Student: The target is a Rieske domain-containing protein: MAEFHKMAKADEVAPGEVKQYQVEGRPVALCNVDGELYAIEDVCTHQFAYLSEGGLEGEQIRCPLHGAKFDVKTGEAKSLPAVKAVPSHELKVEDGHVYVALNPKRVKIGGGRGRRRR

The starting antibody Fv is: VH: QVQLQQSGPRLVRPSQTLSLTCAISGDSISNGFVLWSWIRQSPSRGLEWLGRTAYYNPDYDDYAVSVKSRITVNPDTSRNQFTLQLNSVTPEDTALYYCAREPRKFKKSLYGFDYWGQGTLVTVSS VL: QSALTQPASVSGSPGQSITISCTGTSSDVEYYKFVSWYQQHPDKAPKVLLYEVSKRASGVSSRFSGSKSGNTASLTISGLQAEDQADYHCSSLGDNNEYVFGGGTKLTVL

A model of the two together, with the target as the first chain:
């Protein structure tokens, strides 16, 4: 079962904004795309930099270091120099608060359930 | 006051595995806003970054290309420490080994190593 | 980027200024925004002096300053003192989330 953690009030991140939160000691970007909230790992896979400092452009977030873009809904890398996705987290809103279930939840290297294909 | 205290053997035979430990006080191995690195120093190659662990997400563990096939950096939350394992060592792995903290601050990017262990001189010889 | 080149040694007399260079191989100027400098006295671990080219770490004297031009970063020590005699290392971000260190520079205070 996913373990959800309270992260934010639902109205803390306005449309077009992104903010960083700490959840279980990890940096998480909460993104608002036209009123819909998405949560991704806030660390760029190209270079260790925070995506939340780069800015949201529609459904994509830009790394401030070399401008790599990621889809905020899926975490997929959408432009070079990034080629690896960032983790995309499960999110729900209850009673005006955002809860997040982190992915991956710390898995061993080579674990068969750490990644999925669709 | 972050302190990094190293331990491990000082002599390792060729082809064996070099294992070193770095115990952390004043911070947590599980801190997702820092990375934990191993760096070594030799007269012929100077300082060499070897690898790092980001405990919260092993997909952000990184290793230097020169040692990637032989190295593992492992966190240990129960003891608040992390380890270096370097397999199949040769005399060229003789060096002074350091652990170091690699901080990342929100809205201020600190790219470097602000706390270092005391160093462990490891000799690889017959 | 894959390598940083420093002079093997430099020397200066007390009160003088000296500069240590650190030259990279990459033409991507973004790597040179994140150069850091370390001072290492004999039998001691390195101690960070500067990061992000020119930002001094807490407690570091204003006699230490940094700059860059193109693919070369520089550490300048003004008002040279006997205690400045040490090894100095530069580092930068490299490809694939690596860190790259220069070969180190031995500073002798005459």
């Amino acid at each position: 079962m996913a373990e959800f953690h309270k992260m934010a009030k639902a109205d803390e991140v306005a449309p077009g904004e992104v903010k960083q939160y700490q959840v279980e000691g990890r940096p998480v970007a909460l993104c608002n795309v036209d009123g819909e909230l998405y949560a991704i790992e806030d660390v760029c896979t190209h270079q260790f930099a925070y995506l939340s400092e780069g800015g949201l452009e529609g459904e994509q977030i830009r790394c401030p270091l070399h401008g790599a873009k990621f889809d905020v809904k899926t975490g997929e890398a959408k432009s070079l120099p990034a080629v690896k996705a960032v983790p995309s987290h499960e999110l729900k809103v209850e009673d005006g608060h955002v809860y997040v279930a982190l992915n991956p939840k710390r898995v061993k290297i080579g674990g068969g359930r750490g990644r999925r294909r669709r | 006051q972050v302190q990094l205290q190293q331990s491990g053997p000082r002599l390792v035979r060729p082809s064996q595995t070099l294992s070193l430990t770095c115990a952390i006080s004043g911070d947590s191995i599980s801190n997702g806003f820092v990375l934990w690195s191993w760096i070594r120093q030799s007269p012929s190659r100077g300082l060499e970054w070897l690898g790092r662990t980001a405990y919260y997400n092993p997909d952000y563990d990184d290793y230097a290309v020169s040692v990637k096939s032989r190295i593992t950096v492992n966190p240990d939350t129960s003891r608040n420490q992390f380890t270096l394992q370097l397999n199949s060592v040769t005399p060229e792995d003789t060096a002074l080994y350091y652990c170091a903290r690699e901080p990342r601050k929100f809205k201020k990017s600190l790219y470097g190593f602000d706390y270092w262990g005391q160093g462990t001189l490891v000799t690889v010889s017959s | 980027q894959s390598a940083l080149t420093q002079p093997a040694s430099v020397s200066g007399s007390p009160g003088q200024s000296i500069t240590i260079s650190c030259t990279g191989t990459s033409s991507d100027v973004e790597y040179y925004k994140f150069v850091s400098w370390y001072q290492q006295h004999p039998d001691k671990a390195p101690k960070v002096l500067l990061y992000e080219v020119s930002k001094r770490a807490s407690g570091v004297s204003s006699r230490f300053s940094g700059s860059k031009s193109g693919n070369t970063a520089s550490l300048t020590i003004s008002g040279l003192q006997a205690e400045d005699q040490a090894d100095y290392h530069c580092s930068s971000l490299g490809d694939n989330n690596e860190y790259v260190f220069g070969g180190g520079t031995k500073l002798t205070v005459l």

Where do they meet?

Tutor: The heavy chain covers target Phe48 and Tyr50, a patch around Arg26, Pro27 and Glu41, and a basic loop containing Arg106. The light chain lies near target Gln47 and Leu65. Numbering is sequential along each chain. All structures and outcomes here are computed, not measured.

Student: Heavy Phe106 in CDR-H3 rests against target Gln20 and Glu53. Does the p.Phe106Pro variant hold on more tightly?

Tutor: Seemingly not; its predicted grip stays similar, so the starting design remains our baseline. The pose shifts and proline meets target Tyr50, perhaps trading one contact for another.

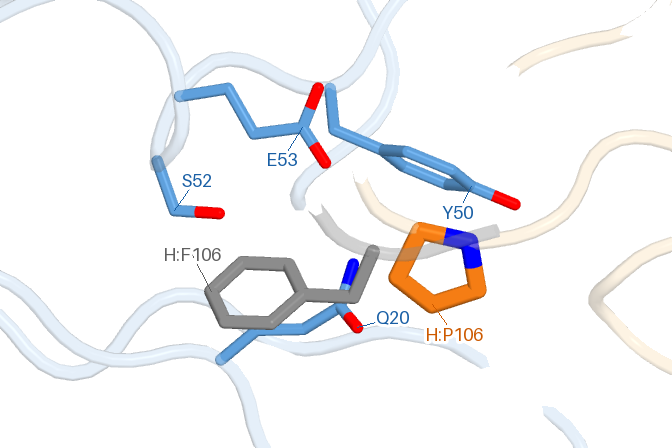
Heavy p.Phe106Pro near target Gln20, Tyr50 and Glu53, with the old side chain gray, the new orange and target residues blue. Throughout, dashed lines are the polar contacts of just the one model drawn; only those that persist from model to model count as bonds in the text.

Student: Light Tyr31 in CDR-L1 grazes target Gln47. Would you keep p.Tyr31Arg or drop it?

Tutor: Either way; predicted binding hardly moves, and the baseline stays. Arginine finds no steady partner. In the shifted pose, heavy Asp59 and Asp61 gain salt bridges while heavy Tyr60 leaves target Glu41, apparently without net benefit.

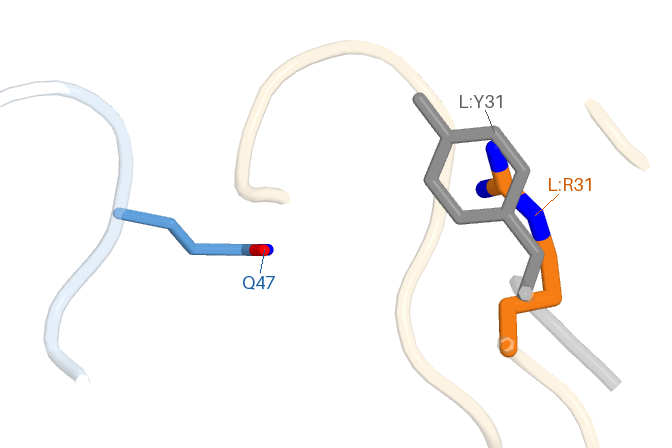
Light p.Tyr31Arg near target Gln47.

Student: Heavy Phe33 lies against target Gln22 and Pro27, and heavy Tyr111 hydrogen-bonds to target Phe48's backbone. Is p.Phe33Tyr with p.Tyr111Pro worth synthesizing for tighter binding?

Tutor: No, it is predicted to bind far worse, with no reliable pose. Proline lacks tyrosine's hydroxyl and may bend CDR-H3, but either change could be responsible.

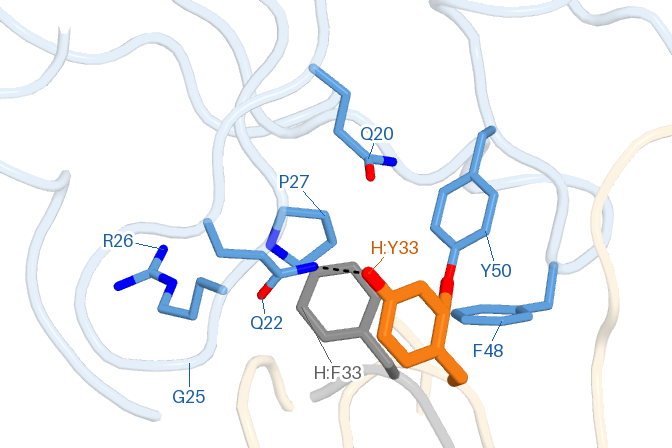
Heavy p.Phe33Tyr near target Gln22 and Pro27.

Student: Heavy Tyr56 in CDR-H2 nestles against target Arg26, Pro27 and Glu41. Is binding better after p.Tyr56Glu, or not?

Tutor: It's far worse in the prediction, and no clear arrangement emerges. Losing the ring probably costs packing, and glutamate may repel target Glu41.

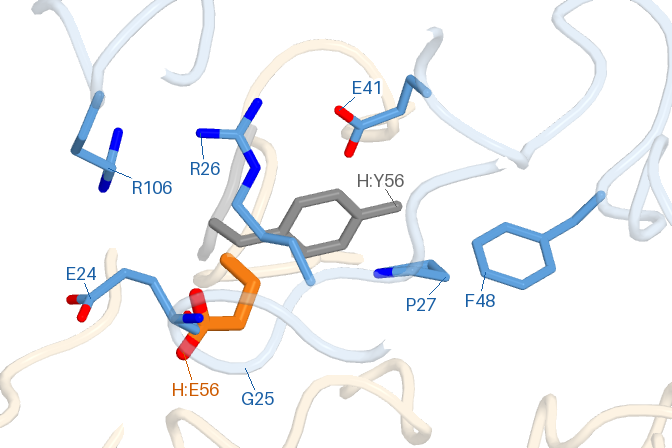
Heavy p.Tyr56Glu overlaid on the baseline pose, near target Arg26, Pro27 and Glu41.

Student: Heavy Tyr55 leans on target Arg106, while light Leu93 brushes target Gln47 and Leu65. Would p.Tyr55Glu with p.Leu93Thr bind better or worse than the baseline?

Tutor: Worse, as modelled, with an uncertain pose. An acid near arginine evidently guarantees no gain, though the two changes' effects can't be separated.

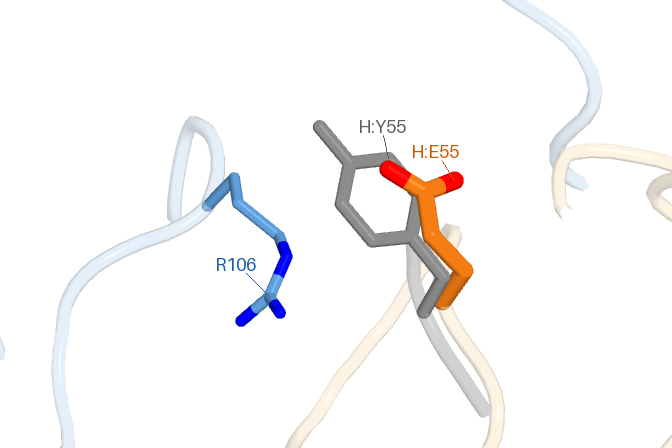
Heavy p.Tyr55Glu overlaid on the baseline pose, near target Arg106.

Student: Light Glu30 touches target His66. Does light p.Glu30Gly improve affinity alongside heavy p.Tyr55Met and p.Tyr56Leu, which replace the rings against target Arg106 and Pro27?

Tutor: No, predicted affinity drops sharply, leaving no dependable pose. Hydrophobic side chains may not substitute for flat rings, and glycine may loosen CDR-L1.

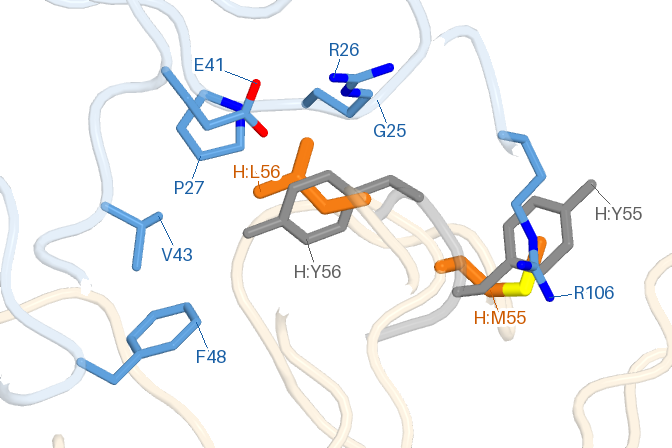
Heavy p.Tyr55Met and p.Tyr56Leu overlaid on the baseline pose, near target Pro27, Glu41 and Arg106.

Student: Does heavy p.Tyr55Ser alone, removing the ring against target Arg106, tighten the hold?

Tutor: Seemingly yes; predicted binding improves, and this becomes the baseline. Serine's backbone hydrogen-bonds to target Arg106. The pose shifts, heavy Phe33 gains target Gly25 and Arg26, and heavy Asp59's backbone bonds to target Lys84. A small side chain may give the loop room to settle.

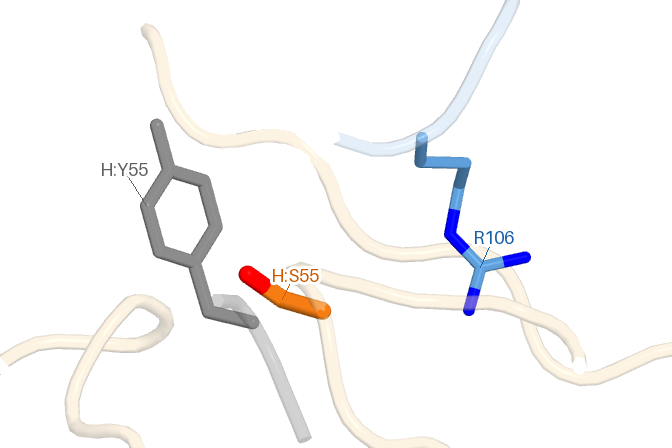
Heavy p.Tyr55Ser near target Arg106.

Student: Light Glu30 now has no lasting target contact. Would you keep p.Glu30Gly by itself?

Tutor: Drop it; predicted binding suffers greatly and the pose becomes unclear. Contacts don't explain this, though glycine might make the loop too flexible.

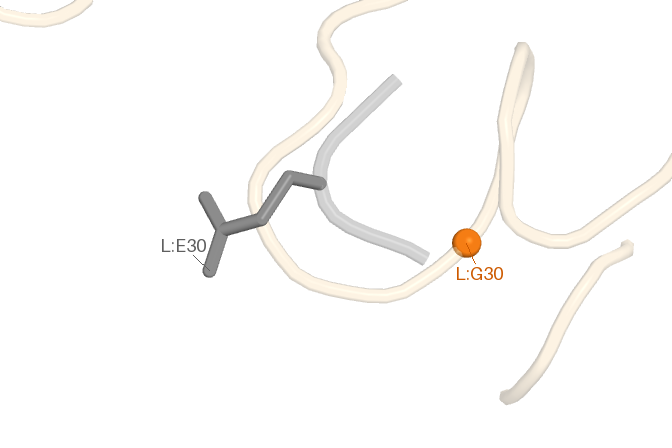
Light p.Glu30Gly overlaid on the baseline pose, with no target residue close enough to draw.

Student: Heavy Pro58 sits against target Arg106. Is p.Pro58Val worth making?

Tutor: No, it is expected to bind far worse, with no settled pose. Proline's ring restricts the backbone, so it may hold CDR-H2 in a shape valine cannot maintain.

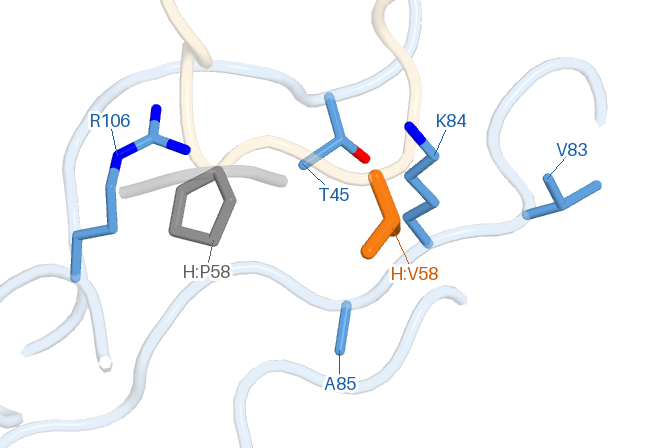
Heavy p.Pro58Val overlaid on the baseline pose, near target Lys84 and Arg106.

Student: Heavy Tyr56 now touches target Arg26 and hydrogen-bonds to Glu41 and, backbone to backbone, Arg106. Heavy Lys107 skims target Tyr50 and Glu53. Is binding better after p.Tyr56Glu with p.Lys107Arg?

Tutor: No, computed binding is far worse, without a trustworthy pose. The glutamate is the likelier cause, since it also harms the starting design by itself.

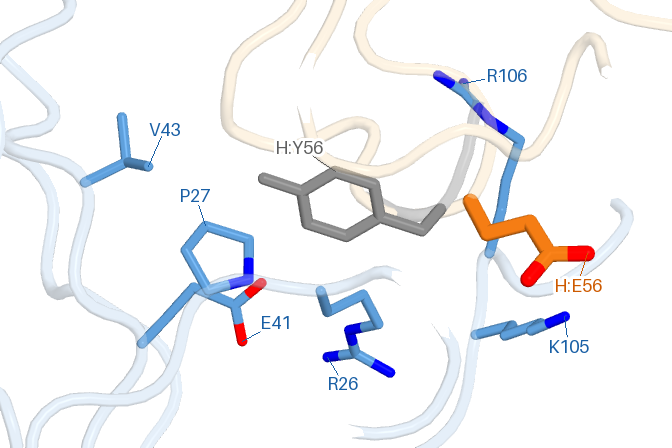
Heavy p.Tyr56Glu overlaid on the baseline pose, near target Arg26, Glu41 and Arg106.

Student: Heavy Asp61 forms a salt bridge with target Arg106, and light Phe34 contacts target Leu65. Would p.Asp61Gly with p.Phe34Asn bind better or worse?

Tutor: Far worse than the baseline, by prediction, and its placement is unresolved. Losing the charge pair, the hydrophobic contact or both could account for that.

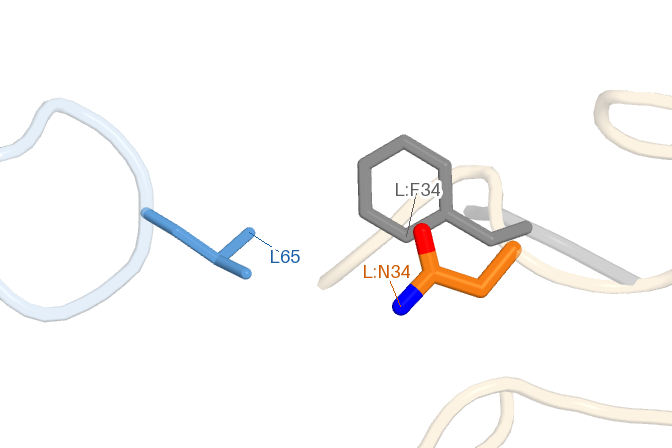
Light p.Phe34Asn overlaid on the baseline pose, near target Leu65.

Student: Do heavy p.Tyr56Asp and p.Pro58Ala, replacing side chains against target Glu41 and Arg106, improve affinity?

Tutor: No, modelled affinity falls steeply, with no convincing pose. Aspartate may repel target Glu41 while alanine relaxes the loop.

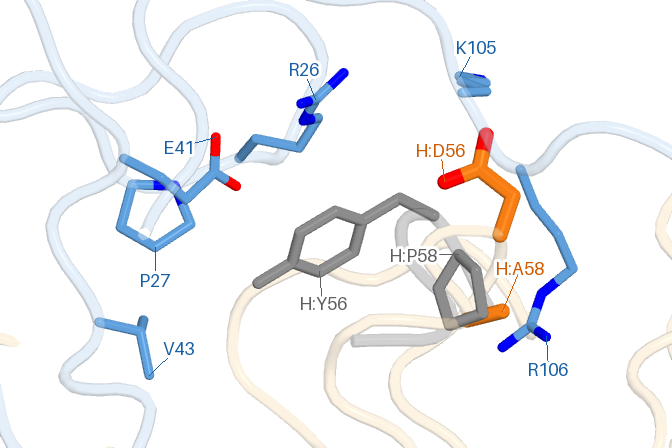
Heavy p.Tyr56Asp and p.Pro58Ala overlaid on the baseline pose, near target Glu41 and Arg106.

Student: Heavy Lys108 just reaches target Pro64, and heavy Tyr56 bonds to target Glu41. Does p.Tyr56Asn with p.Lys108Trp grip more tightly?

Tutor: Seemingly not; its predicted grip loosens greatly and the pose is undefined. Asparagine is neutral, suggesting the missing ring matters beyond charge, though bulky tryptophan could contribute.

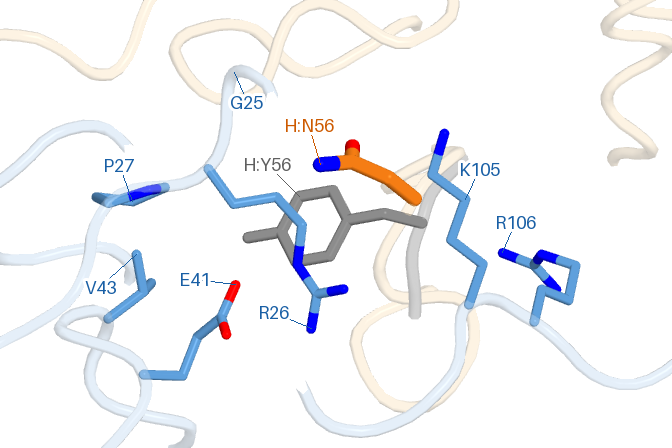
Heavy p.Tyr56Asn overlaid on the baseline pose, near target Arg26, Pro27 and Glu41.

Student: Heavy Asn57 brushes target Pro87 and Arg106, heavy Pro58 rests on that arginine, and light Tyr31 grazes target Gln47. Keep or drop p.Asn57Lys, p.Pro58Gln and p.Tyr31His together?

Tutor: Drop them; predicted binding suffers badly, with no reliable arrangement. Losing proline may again matter, as may placing lysine beside a basic target loop.

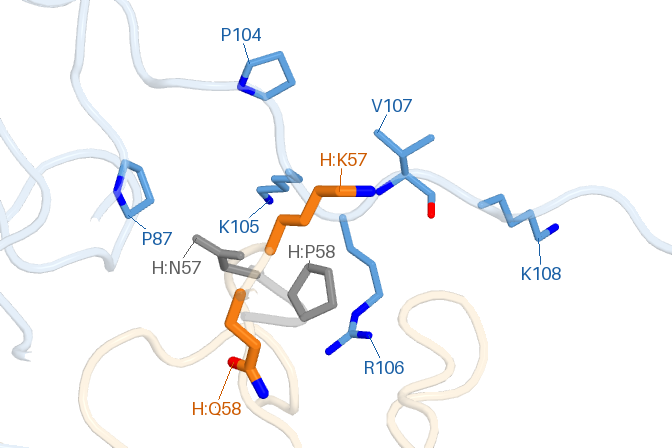
Heavy p.Asn57Lys and p.Pro58Gln overlaid on the baseline pose, near target Pro87 and Arg106.

Student: Heavy Leu35 in CDR-H1 meets target Phe48. Is p.Leu35Phe worth synthesizing?

Tutor: Probably not; computed binding looks unchanged, so leucine stays. Phenylalanine meets the same ring, suggesting either hydrophobic side chain suffices.

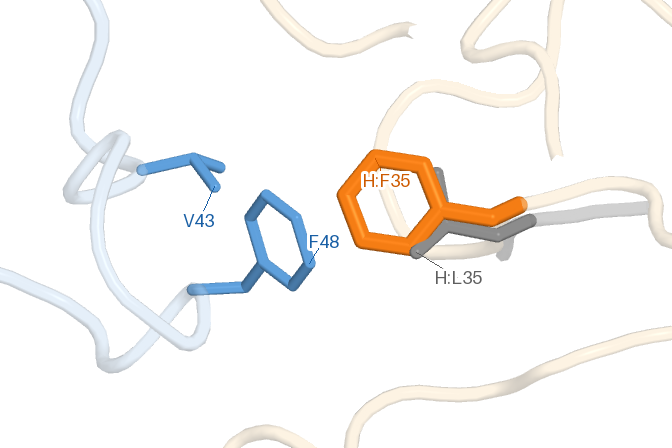
Heavy p.Leu35Phe near target Val43 and Phe48.

Student: Heavy Asn57 lightly touches target Pro87 and Arg106, heavy Lys105 skims target Tyr50, and light Tyr32 lacks a steady partner. Is binding better after p.Asn57Ser, p.Lys105Pro and p.Tyr32Ile?

Tutor: Better, yes, as predicted, and all three enter the baseline. Heavy Ser57's backbone hydrogen-bonds to target Arg106, and light Asp95's to target His46. The proline still only skims target Tyr50, and isoleucine finds no partner. Loop reshaping may explain the gain, but no single change can claim it.

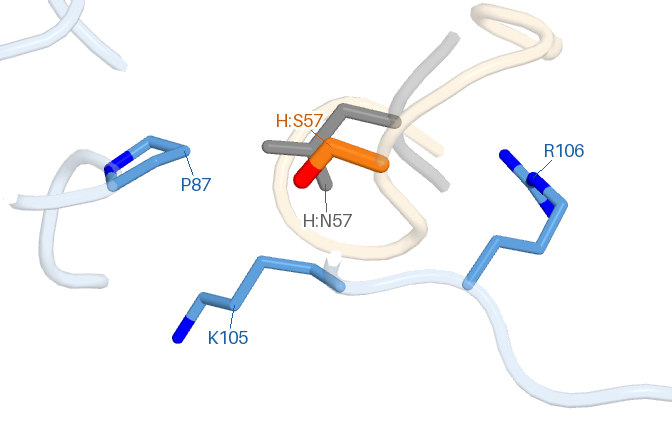
Heavy p.Asn57Ser near target Pro87, Lys105 and Arg106.

Student: Heavy Phe106 now just grazes target Tyr50, and light Tyr31 makes no stable contact. Would p.Phe106Pro with p.Tyr31Val bind better or worse?

Tutor: Better than the baseline, by prediction, so both stay. Proline brushes target Gln20, Tyr50 and Glu53, while valine has no steady contact. As the pose shifts, heavy Phe33 gains target Gln20, heavy Tyr56 reaches target Lys105, and heavy Asp59 forms a salt bridge with target Lys84. Heavy Arg52 loses target Phe48, and heavy Thr53 and Ala54 lose bonds to target Arg106. This proline is neutral in the starting design, so the gain may depend on valine or the intervening changes.

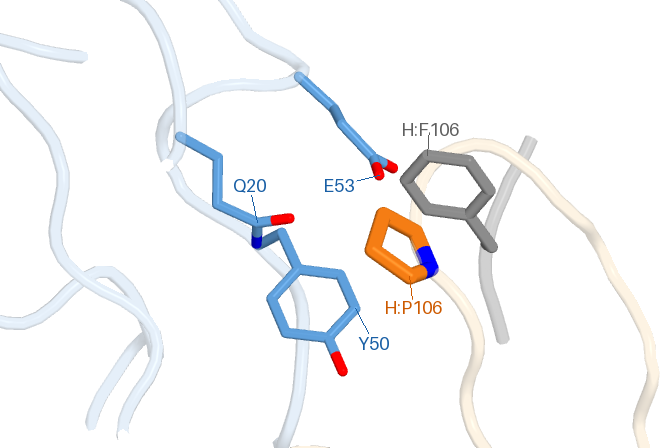
Heavy p.Phe106Pro near target Gln20, Tyr50 and Glu53, with the old binder overlaid on the new pose.

Student: Which design is best overall?

Tutor: The one carrying heavy p.Tyr55Ser, p.Asn57Ser, p.Lys105Pro and p.Phe106Pro with light p.Tyr31Val and p.Tyr32Ile: VH: QVQLQQSGPRLVRPSQTLSLTCAISGDSISNGFVLWSWIRQSPSRGLEWLGRTASYSPDYDDYAVSVKSRITVNPDTSRNQFTLQLNSVTPEDTALYYCAREPRPPKKSLYGFDYWGQGTLVTVSS VL: QSALTQPASVSGSPGQSITISCTGTSSDVEVIKFVSWYQQHPDKAPKVLLYEVSKRASGVSSRFSGSKSGNTASLTISGLQAEDQADYHCSSLGDNNEYVFGGGTKLTVL

It is predicted to bind far better than the start, with moderate confidence in its interface.

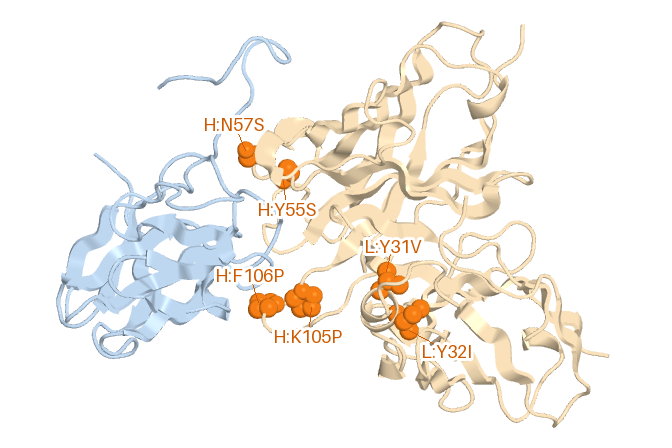
The final complex, with the target pale blue, the binder pale orange and changed side chains as orange spheres.

Student: What does this target want from a binder?

Tutor: The predictions favor an interface carried by heavy-chain aromatics: Phe33 across target Gln22, Pro27 and Tyr50, Tyr56 with its ring and hydrogen bond at target Glu41, and Tyr60 along target Val43 to Thr45. Target Phe48 takes leucine or phenylalanine at heavy 35, with heavy Arg104 alongside. Acidic heavy Asp59 complements target Lys84 and Arg106, while the backbones of heavy Gly32 and Lys107 bond to target Gly25 and Glu53.

They also favor a small serine at heavy 55 and proline at heavy 58, probably for loop shape. They disfavor replacing heavy Tyr56, especially with an acid, and putting glycine at light 30, even though that position has no steady contact.